The target is an ASCH domain-containing protein from Treponema.

Target sequence: MTELDEYWNKFISETGRSQDDKCAGDLNFEAKGFVGDEKVALVLGGQKTAFFASWPTFSIDMEPLPVSGELYIVVDRANNPRCVIELESVEIVPFNEVTWEMARQEGEDENLGAWKERQQDALEDEAALVGFEFTPDIKLVFQTFKVVYRG

Starting nanobody, numbered sequentially along the chain: QVQLVESGGGLAKPGGSLRLSCVATGTLSGILSKGWYRQAPGKDRELVAEIDVDGSTEYADSVKGRFTISRDDAKNAVYLQMSDLKSEDTAVYYCNIDMYSRQKRPGGYGSYWGQGTRVTVSS

The two are predicted to dock like this:
Amino acid sequence: MTELDEYWNKFISETGRSQDDKCAGDLNFEAKGFVGDEKVALVLGGQKTAFFASWPTFSIDMEPLPVSGELYIVVDRANNPRCVIELESVEIVPFNEVTWEMARQEGEDENLGAWKERQQDALEDEAALVGFEFTPDIKLVFQTFKVVYRG
Amino acid sequence: QVQLVESGGGLAKPGGSLRLSCVATGTLSGILSKGWYRQAPGKDRELVAEIDVDGSTEYADSVKGRFTISRDDAKNAVYLQMSDLKSEDTAVYYCNIDMYSRQKRPGGYGSYWGQGTRVTVSS
């Protein structure tokens, strides 16, 4: 039984959720290296309530998009479980149509320009590894969430 | 399917040395980084050392000057040379290989972990 399985069982037991509720997976928001666990701290502090993922990667990998109501374990850089979140909404948004109202929910940027610069850099890196091309109208999967367990 | 197999753990005395090896089975392309993590009893897993695709290395402060990460691309291997071992180095050591950023989607997709090799440092 893995540490994530133990954490999930603890979550179910302590919250009284159904044994039929399923973990949709784990989420690791952290950068590589020794930069600390900045993003999980933002989640636990309530500053980060959303994130963006690239749509092309889901398409290329033939993976279904996430669905509202799905539950994920958020892990830190080293894969230690830190909380459970529930997705509240899932929207497809072109990169060049992201508003500050959307981007600020990621909790990682001071303004829309900073968000676009960071996201474009990340998307260009991902594109090279996965096999798609960045364009200004590239589709993103905008996901909002709430924390449902901190144990 | 990629599998990581660690070896080289065992018992050591304080001040001793061990060399950990991790060999990947299968073909790897698009590797972003390779790393060693450790988990002491009752503690969270922590990053020990990491080597990027360009060969740049980073180390936890607690192991700087004592541990060296290296790789052998021809053998699909990554190594951790551990010197001047201390009791605080006692842990299970895990090999990790990341093929791309995990920030973009759920799960450990493109991230591979070994089963771990135990290192015990005691007098």
């Amino acid at each position: 039984m893995t540490e994530l399985d133990e954490y999930w069982n603890k979550f179910i037991s302590e919250t009284g959720r159904s044994q039929d509720d399923k973990c949709a997976g784990d989420l690791n928001f952290e950068a590589k290296g020794f930069v600390g666990d900045e993003k999980v701290a933002l989640v636990l502090g309530g500053q980060k309530t959303a994130f963006f993922a690239s749509w092309p990667t889901f398409s290329i990998d033939m993976e279904p998009l996430p669905v509202s109501g799905e539950l994920y374990i958020v892990v830190d850089r080293a894969n230690n479980p830190r909380c459970v979140i529930e997705l509240e909404s899932v929207e497809i948004v072109p990169f060049n149509e992201v508003t500050w109202e959307m981007a600020r929910q990621e909790g990682e940027d001071e303004n829309l320009g900073a968000w676009k610069e960071r996201q474009q850099d990340a998307l260009e890196d991902e594109a090279a590894l996965v096999g798609f091309e960045f364009t200004p109208d590239i589709k993103l999967v905008f996901q909002t969430f709430k924390v449902v367990y901190r144990g | 399917q990629v599998q990581l197999v660690e070896s080289g753990g065992g018992l050591a005395k304080p001040g001793g040395s061990l060399r950990l090896s991790c060999v990947a089975t299968g073909t790897l392309s698009g590797i972003l980084s390779k790393g060693w993590y450790r988990q002491a009893p009752g503690k969270d897993r922590e990053l020990v050392a990491e080597i990027d695709v360009d060969g740049s290395t980073e180390y936890a402060d607690s192991v700087k000057g004592r541990f060296t990460i290296s790789r052998d691309d021809a053998k699909n291997a990554v190594y951790l040379q551990m010197s001047d071992l201390k009791s605080e180095d006692t842990a299970v050591y895990y090999c990790n290989i990341d093929m791309y950023s995990r920030q973009k989607r759920p799960g450990g997709y493109g991230s591979y972990w070994g089963q771990g090799t135990r290192v015990t440092v005691s007098s």

All structures and binding effects here are computed, and only experiments could confirm them.

## Design 1: G30L, Y100F, K104R

With G30L, Y100F and K104R, the nanobody ranks about level with the start. Leu30 in CDR1 rests against target Leu129, which glycine only grazed. In CDR3, Phe100 keeps the tyrosine's contact with Leu129 and adds target Glu126 and Val130, while Arg104 stays as peripheral as the lysine was. The added packing brings no net gain, so the start remains the parent sequence, the one each new design is built on and compared with.

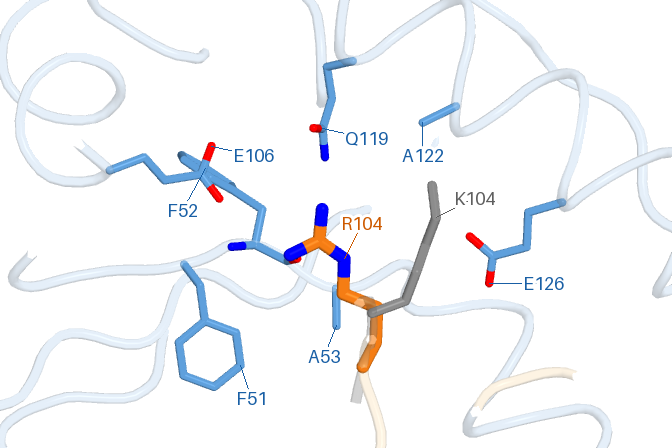
K104R near target Phe51, Phe52 and Ala53, with the old side chain gray, the new one orange and target residues blue. The close-ups each come from a single predicted structure, whose polar contacts are dashed; some don't hold up in repeat predictions, and the text doesn't count them.

## Design 2: R105N

R105N, in CDR3, ranks far higher. Arg105 lay against target Thr57, whereas Asn105 merely brushes target Asp26, Leu27 and Phe58. The nanobody shifts, bringing its Arg102 onto target Thr57 and Phe58 and its Tyr100 onto target Val130. Since asparagine contributes little directly, the likely benefit is that removing a long, charged side chain lets the loop seat better. This becomes the parent sequence.

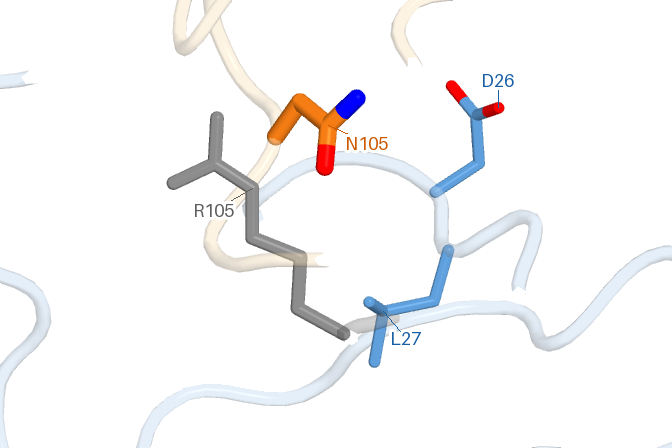
R105N beside target Asp26 and Leu27, with the old binder laid onto the new pose.

## Design 3: D98V, R102A, G107T, Y109L

The CDR3 combination D98V, R102A, G107T and Y109L is predicted to bind better. Val98 exchanges a salt bridge with target Arg77 for nonpolar contact with target Ala31. Ala102 retains the arginine's contacts with target Thr57, Phe58 and Glu63 and its backbone hydrogen bond to Asp61, so the long side chain seems dispensable.

Where Gly107 made little contact, threonine sits against target Leu27, Phe29 and Phe51 and hydrogen-bonds to the Asn28 backbone. Leu109 gives up the tyrosine's backbone bond to Asn28 and lies on target Glu30 and Ala31. Binder Ser33 also gains a hydrogen bond to the Ala31 backbone. Better nonpolar packing may explain the gain, though no single substitution can be credited. All four carry forward.

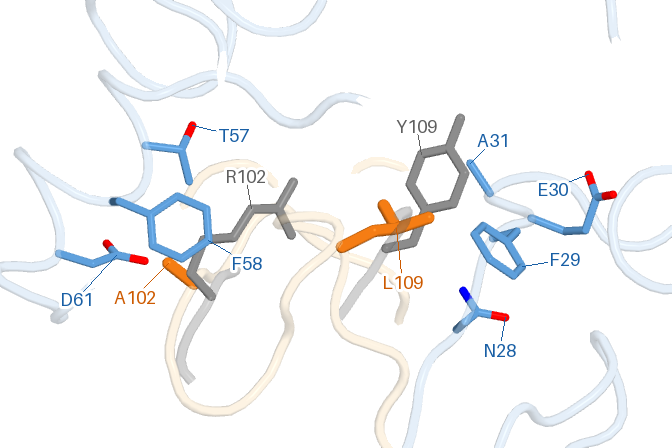
R102A and Y109L with target Asn28 to Ala31, Thr57, Phe58 and Asp61.

## Design 4: S33A

S33A is predicted to be tolerated, with essentially no change in rank. Removing this CDR1 hydroxyl breaks the hydrogen bond to the backbone of target Ala31, which suggests that the bond is worth little. The parent sequence keeps serine.

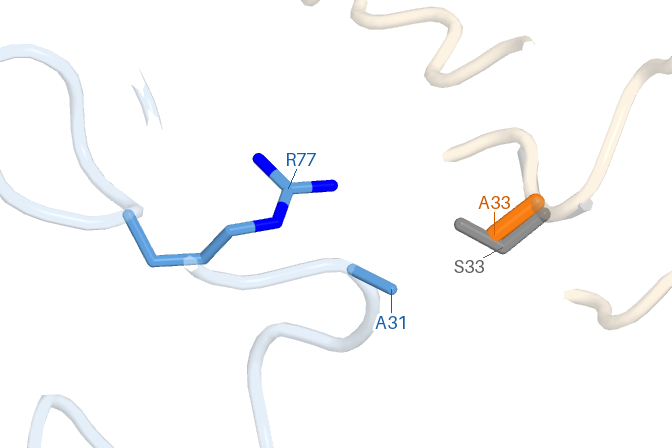
S33A near target Ala31 and Arg77.

## Design 5: I31T, A102G, S111T

Together, I31T, A102G and S111T are predicted to be highly damaging. CDR1 position 31 hardly reaches target Leu129 with either side chain, and Thr111 in CDR3 loosens the serine's contact with target Asn28. Gly102 makes backbone hydrogen bonds to target Asp61 and Glu63 but loses the alanine's packing, including that on Thr57 and Phe58. The missing methyl group and a floppier loop are plausible causes. None of these is kept.

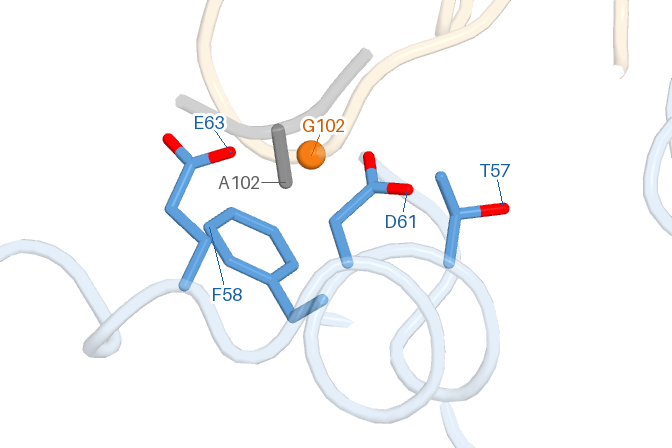
A102G with target Thr57, Phe58, Asp61 and Glu63.

## Design 6: T107V

T107V leaves predicted binding about where it was. Valine has nearly the shape of threonine and covers the same target residues, Leu27, Phe29 and Phe51, without the hydrogen bond to Asn28. Fit therefore seems to matter more than the hydroxyl. Thr107 stays.

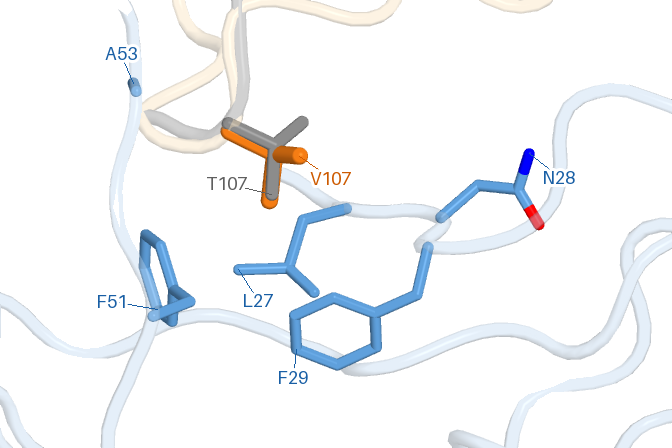
T107V among target Leu27, Asn28, Phe29, Phe51 and Ala53.

## Design 7: P106F

By the model, the P106F variant is much less likely to bind. Pro106 in CDR3 nestles among target Leu27, Phe51, Pro66 and Tyr72, and its backbone hydrogen-bonds to target Gln143. Phenylalanine loses that bond and only skims Phe51 and target Ala53. The site apparently needs proline's compact ring or the backbone shape it imposes, and hydrophobicity alone is no substitute. Proline is retained.

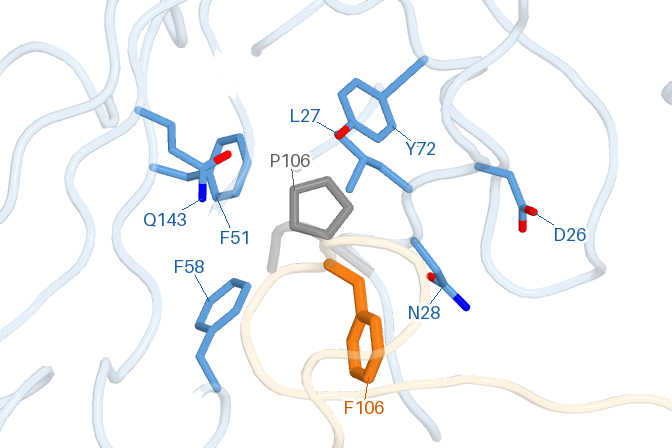
P106F with target residues including Leu27, Phe51, Tyr72 and Gln143.

## Design 8: V98T, N105L, L109R

V98T, N105L and L109R rank far below the parent sequence. The more polar Thr98 loses target Ala31, and Leu105 settles on target Phe58. Arg109 leaves target Glu30 and Ala31 for salt bridges with Asp61 and Glu63. The whole pose moves, and binder Ser33, Tyr100 and Ala102 each lose a contact. The new charge pairs seem not to repay that disruption, and the set is dropped.

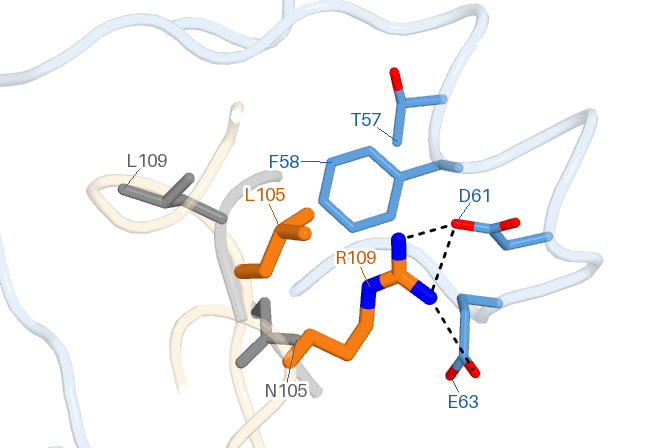
L109R and N105L near target Thr57, Phe58, Asp61 and Glu63, with the old binder laid onto the new pose.

## Design 9: D52N, A102G, T107V

Combining D52N, A102G and T107V is predicted to destabilize the complex strongly. In CDR2, Asn52 replaces a salt bridge to target Lys32 with a neutral hydrogen bond. Gly102 again loses its packing, and Val107 again keeps its nonpolar contacts. Because T107V was tolerated alone, suspicion falls on the lost charge, the glycine or both. The parent sequence stands.

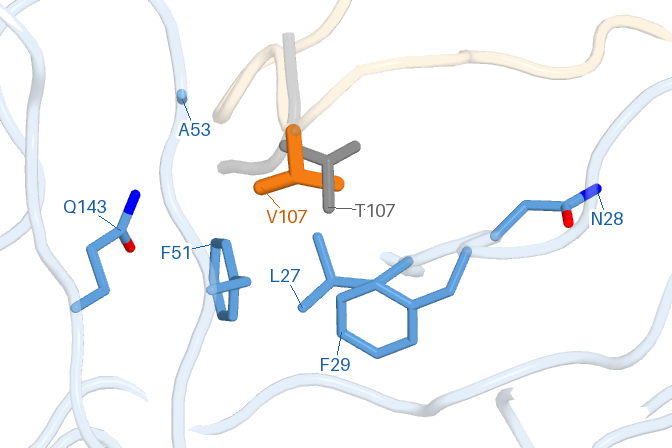
T107V with target Leu27, Asn28, Phe29, Phe51, Ala53 and Gln143.

## Design 10: S101A, A102V, Q103M

The adjacent CDR3 substitutions S101A, A102V and Q103M are predicted to bind much worse. Position 101 makes little contact either way. Val102 has no stable partner, and Met103 lies on target Glu126 where glutamine lay on Glu63. Binder Pro106 also loses its bond to target Gln143. A branched side chain at 102 may suit this loop conformation poorly, although its neighbors could share the blame. All are discarded.

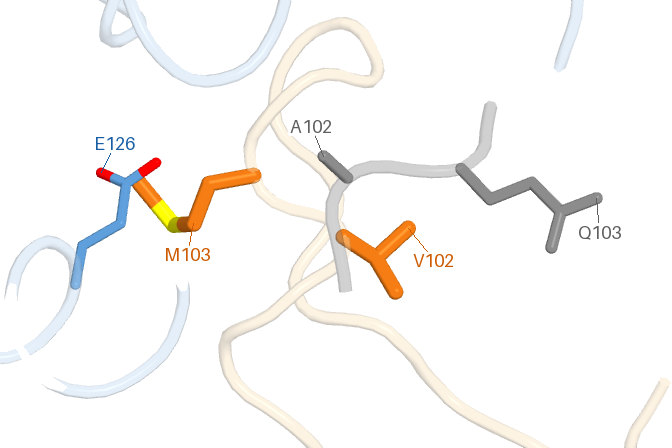
A102V and Q103M with target Glu126, the old binder laid onto the new pose.

## Design 11: G108A

G108A ranks about the same as the parent sequence. The added methyl group in CDR3 reaches target Thr57, which glycine scarcely touched. There appears to be room for it but little to gain, so Gly108 remains.

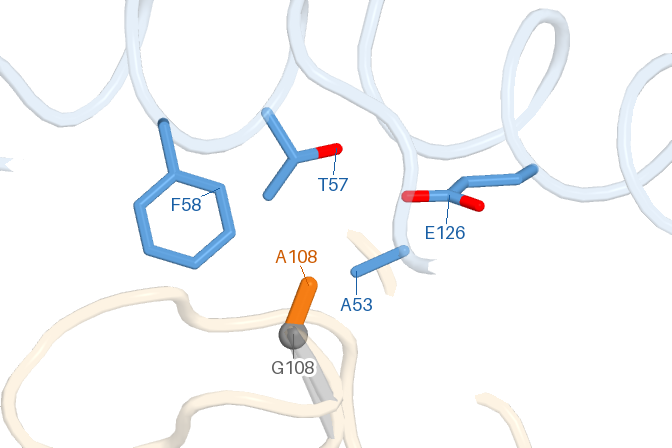
G108A near target Ala53, Thr57, Phe58 and Glu126.

## Design 12: G30Y, E50L, P106W

A large drop in rank follows G30Y, E50L and P106W. Tyr30 gains packing on target Leu129 and Val130. In CDR2, Leu50 still touches target Gly33 but cannot reproduce the glutamate's hydrogen bond to that backbone or its salt bridge with target Arg77. Trp106 keeps the bond to target Gln143 and contacts Phe58 and Pro66, but leaves Leu27, Phe51 and Tyr72. This echoes design 7, though losing Glu50 may also contribute. Nothing carries forward.

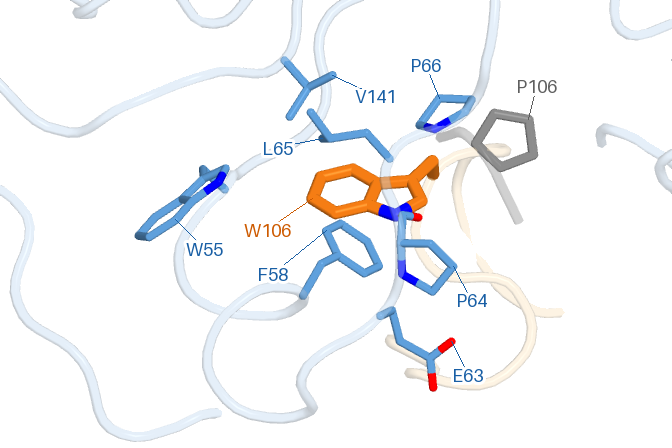
P106W with target residues including Trp55, Phe58 and Pro66.

## Design 13: Y100F, Q103H, K104I

With Y100F, Q103H and K104I, the nanobody is predicted to bind worse. Phe100 covers the same target residues as tyrosine, His103 hydrogen-bonds to target Glu63 where glutamine simply rested on it, and position 104 remains marginal. Binder Ala102 loses its packing on target Asp61, but other small contacts appear, so the contacts offer no clear explanation. The parent sequence is unchanged.

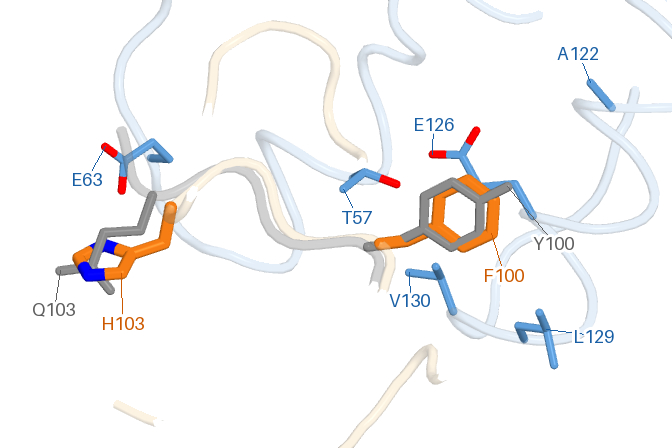
Y100F and Q103H with target residues including Glu63, Glu126, Leu129 and Val130.

## Design 14: N96H, Y100D, P106K, L109I

N96H, Y100D, P106K and L109I rank far lower, and the model cannot place this nanobody with confidence. In the parent sequence, Asn96 in CDR3 hydrogen-bonds to target Arg77, Leu109 lies on target Glu30 and Ala31, and Tyr100 and Pro106 cover largely nonpolar patches. Putting charges on those patches, with aspartate near target Glu126, is a plausible cause, but there are no reliable new contacts to confirm it. The design is set aside.

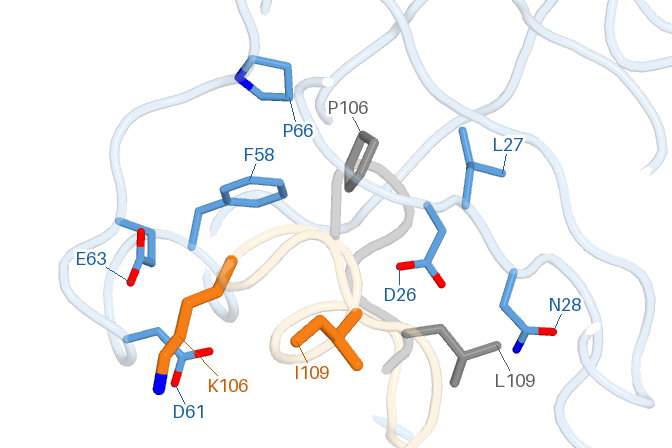
P106K and L109I near target Leu27, Asn28, Phe58 and Pro66, with the variant laid onto the earlier design's pose.

## Design 15: S33V, V53F, D54R

S33V, V53F and D54R are predicted to be advantageous together. Val33 replaces the hydrogen bond to target Ala31 with nonpolar contact, consistent with design 4. In CDR2, Phe53 reaches target Asp125 and Leu129, where valine fell short. Arg54 forms a salt bridge with Asp125, an acidic partner unsuited to the former aspartate.

Binder Gly30 gains a backbone hydrogen bond with target Leu129, and framework Tyr37 packs against target Arg77, although binder Glu50 loses its salt bridge to that arginine. Fuller coverage of the Asp125 and Leu129 helix may drive the gain, but the three effects cannot be separated. This is the new parent sequence.

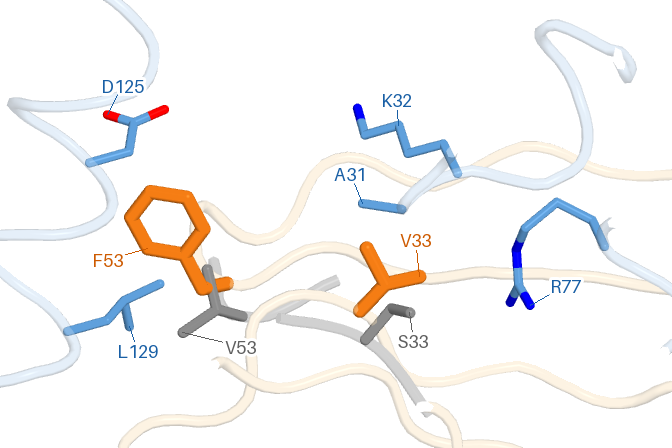
S33V and V53F with target Ala31, Lys32, Arg77, Asp125 and Leu129.

## Design 16: E50Y

E50Y is predicted to destabilize the complex. Glu50 hydrogen-bonds to the backbones of target Gly33 and Phe34, and tyrosine keeps only the first bond. Nearby binder residues Leu32, Leu47 and Asp52 each lose packing, suggesting that the ring crowds them away from the target. Glutamate stays.

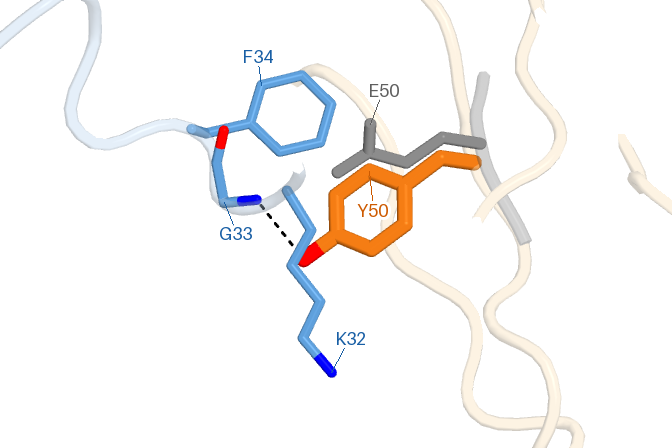
E50Y against target Lys32, Gly33 and Phe34.

## Design 17: E58Y, N96A, T107W

The variant carrying E58Y, N96A and T107W ranks lower. Tyr58 in CDR2 contacts target Val35 instead of Phe34, and Ala96 loses the hydrogen bond to target Arg77. Trp107 spreads from target Phe29 and Phe51 to Lys32 and Ala53 and bonds to the Phe52 backbone, but leaves Leu27. The pose shifts, and CDR1 loses its contacts with target Ala31 and its backbone bond to Leu129. The tryptophan's bulk may be responsible, though it is not tested alone. These substitutions are not adopted.

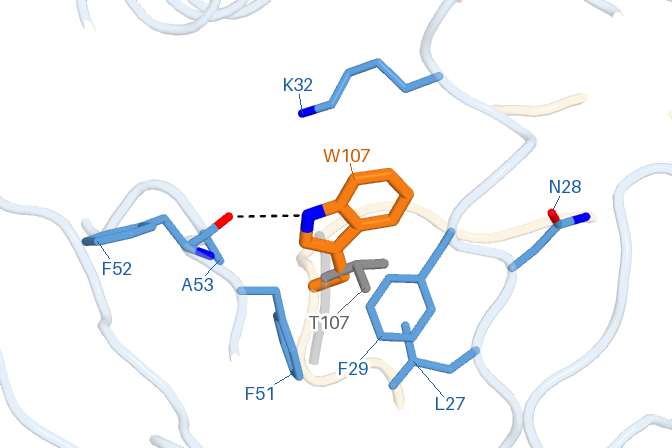
T107W with target residues including Leu27, Phe29, Lys32 and Phe51.

## What the predictions favor

Design 15 is the best overall, ranking far above the start with a confidently predicted interface. It carries S33V, V53F, D54R, D98V, R102A, R105N, G107T and Y109L.

Its sequence is: QVQLVESGGGLAKPGGSLRLSCVATGTLSGILVKGWYRQAPGKDRELVAEIDFRGSTEYADSVKGRFTISRDDAKNAVYLQMSDLKSEDTAVYYCNIVMYSAQKNPTGLGSYWGQGTRVTVSS

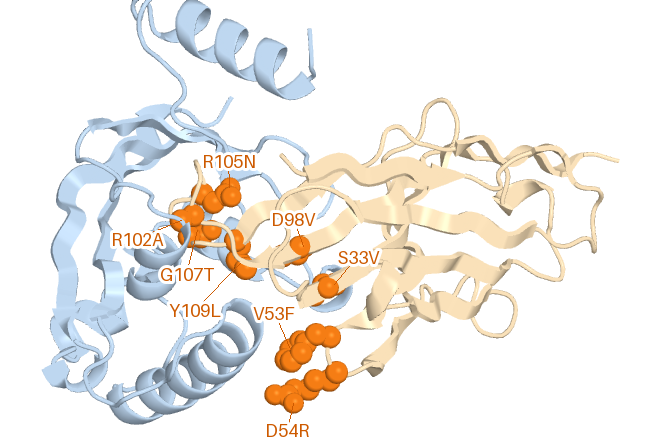
The whole final complex, with the target pale blue, the binder pale orange and side chains that differ from the start as orange spheres.

The predictions favor a CDR3 that fits closely through compact side chains. Pro106 and a threonine or valine at 107 cover the nonpolar patch around target Leu27 and Phe51. Ala102 lies against target Thr57 and Phe58, and asparagine is much preferred to arginine at 105.

Around that core, the favored design puts valines at 33 and 98 on target Ala31, aromatic rings at 53 and 100 on target Leu129, and Arg54 opposite target Asp125. Glu50 bonds to the backbone of target Gly33 and Phe34, Asp52 pairs with target Lys32, and Tyr37 and Asn96 hold target Arg77. Most of these preferences come from grouped substitutions and are less certain individually.

The clearest things to avoid are phenylalanine at 106, tyrosine at 50 and arginine at 105. Glycine or valine at 102, charges at 100 or 106, and tryptophan at 106 or 107 appear only in lower-ranking combinations. Extra bulk or a new salt bridge is not favored when existing contacts are displaced along with it.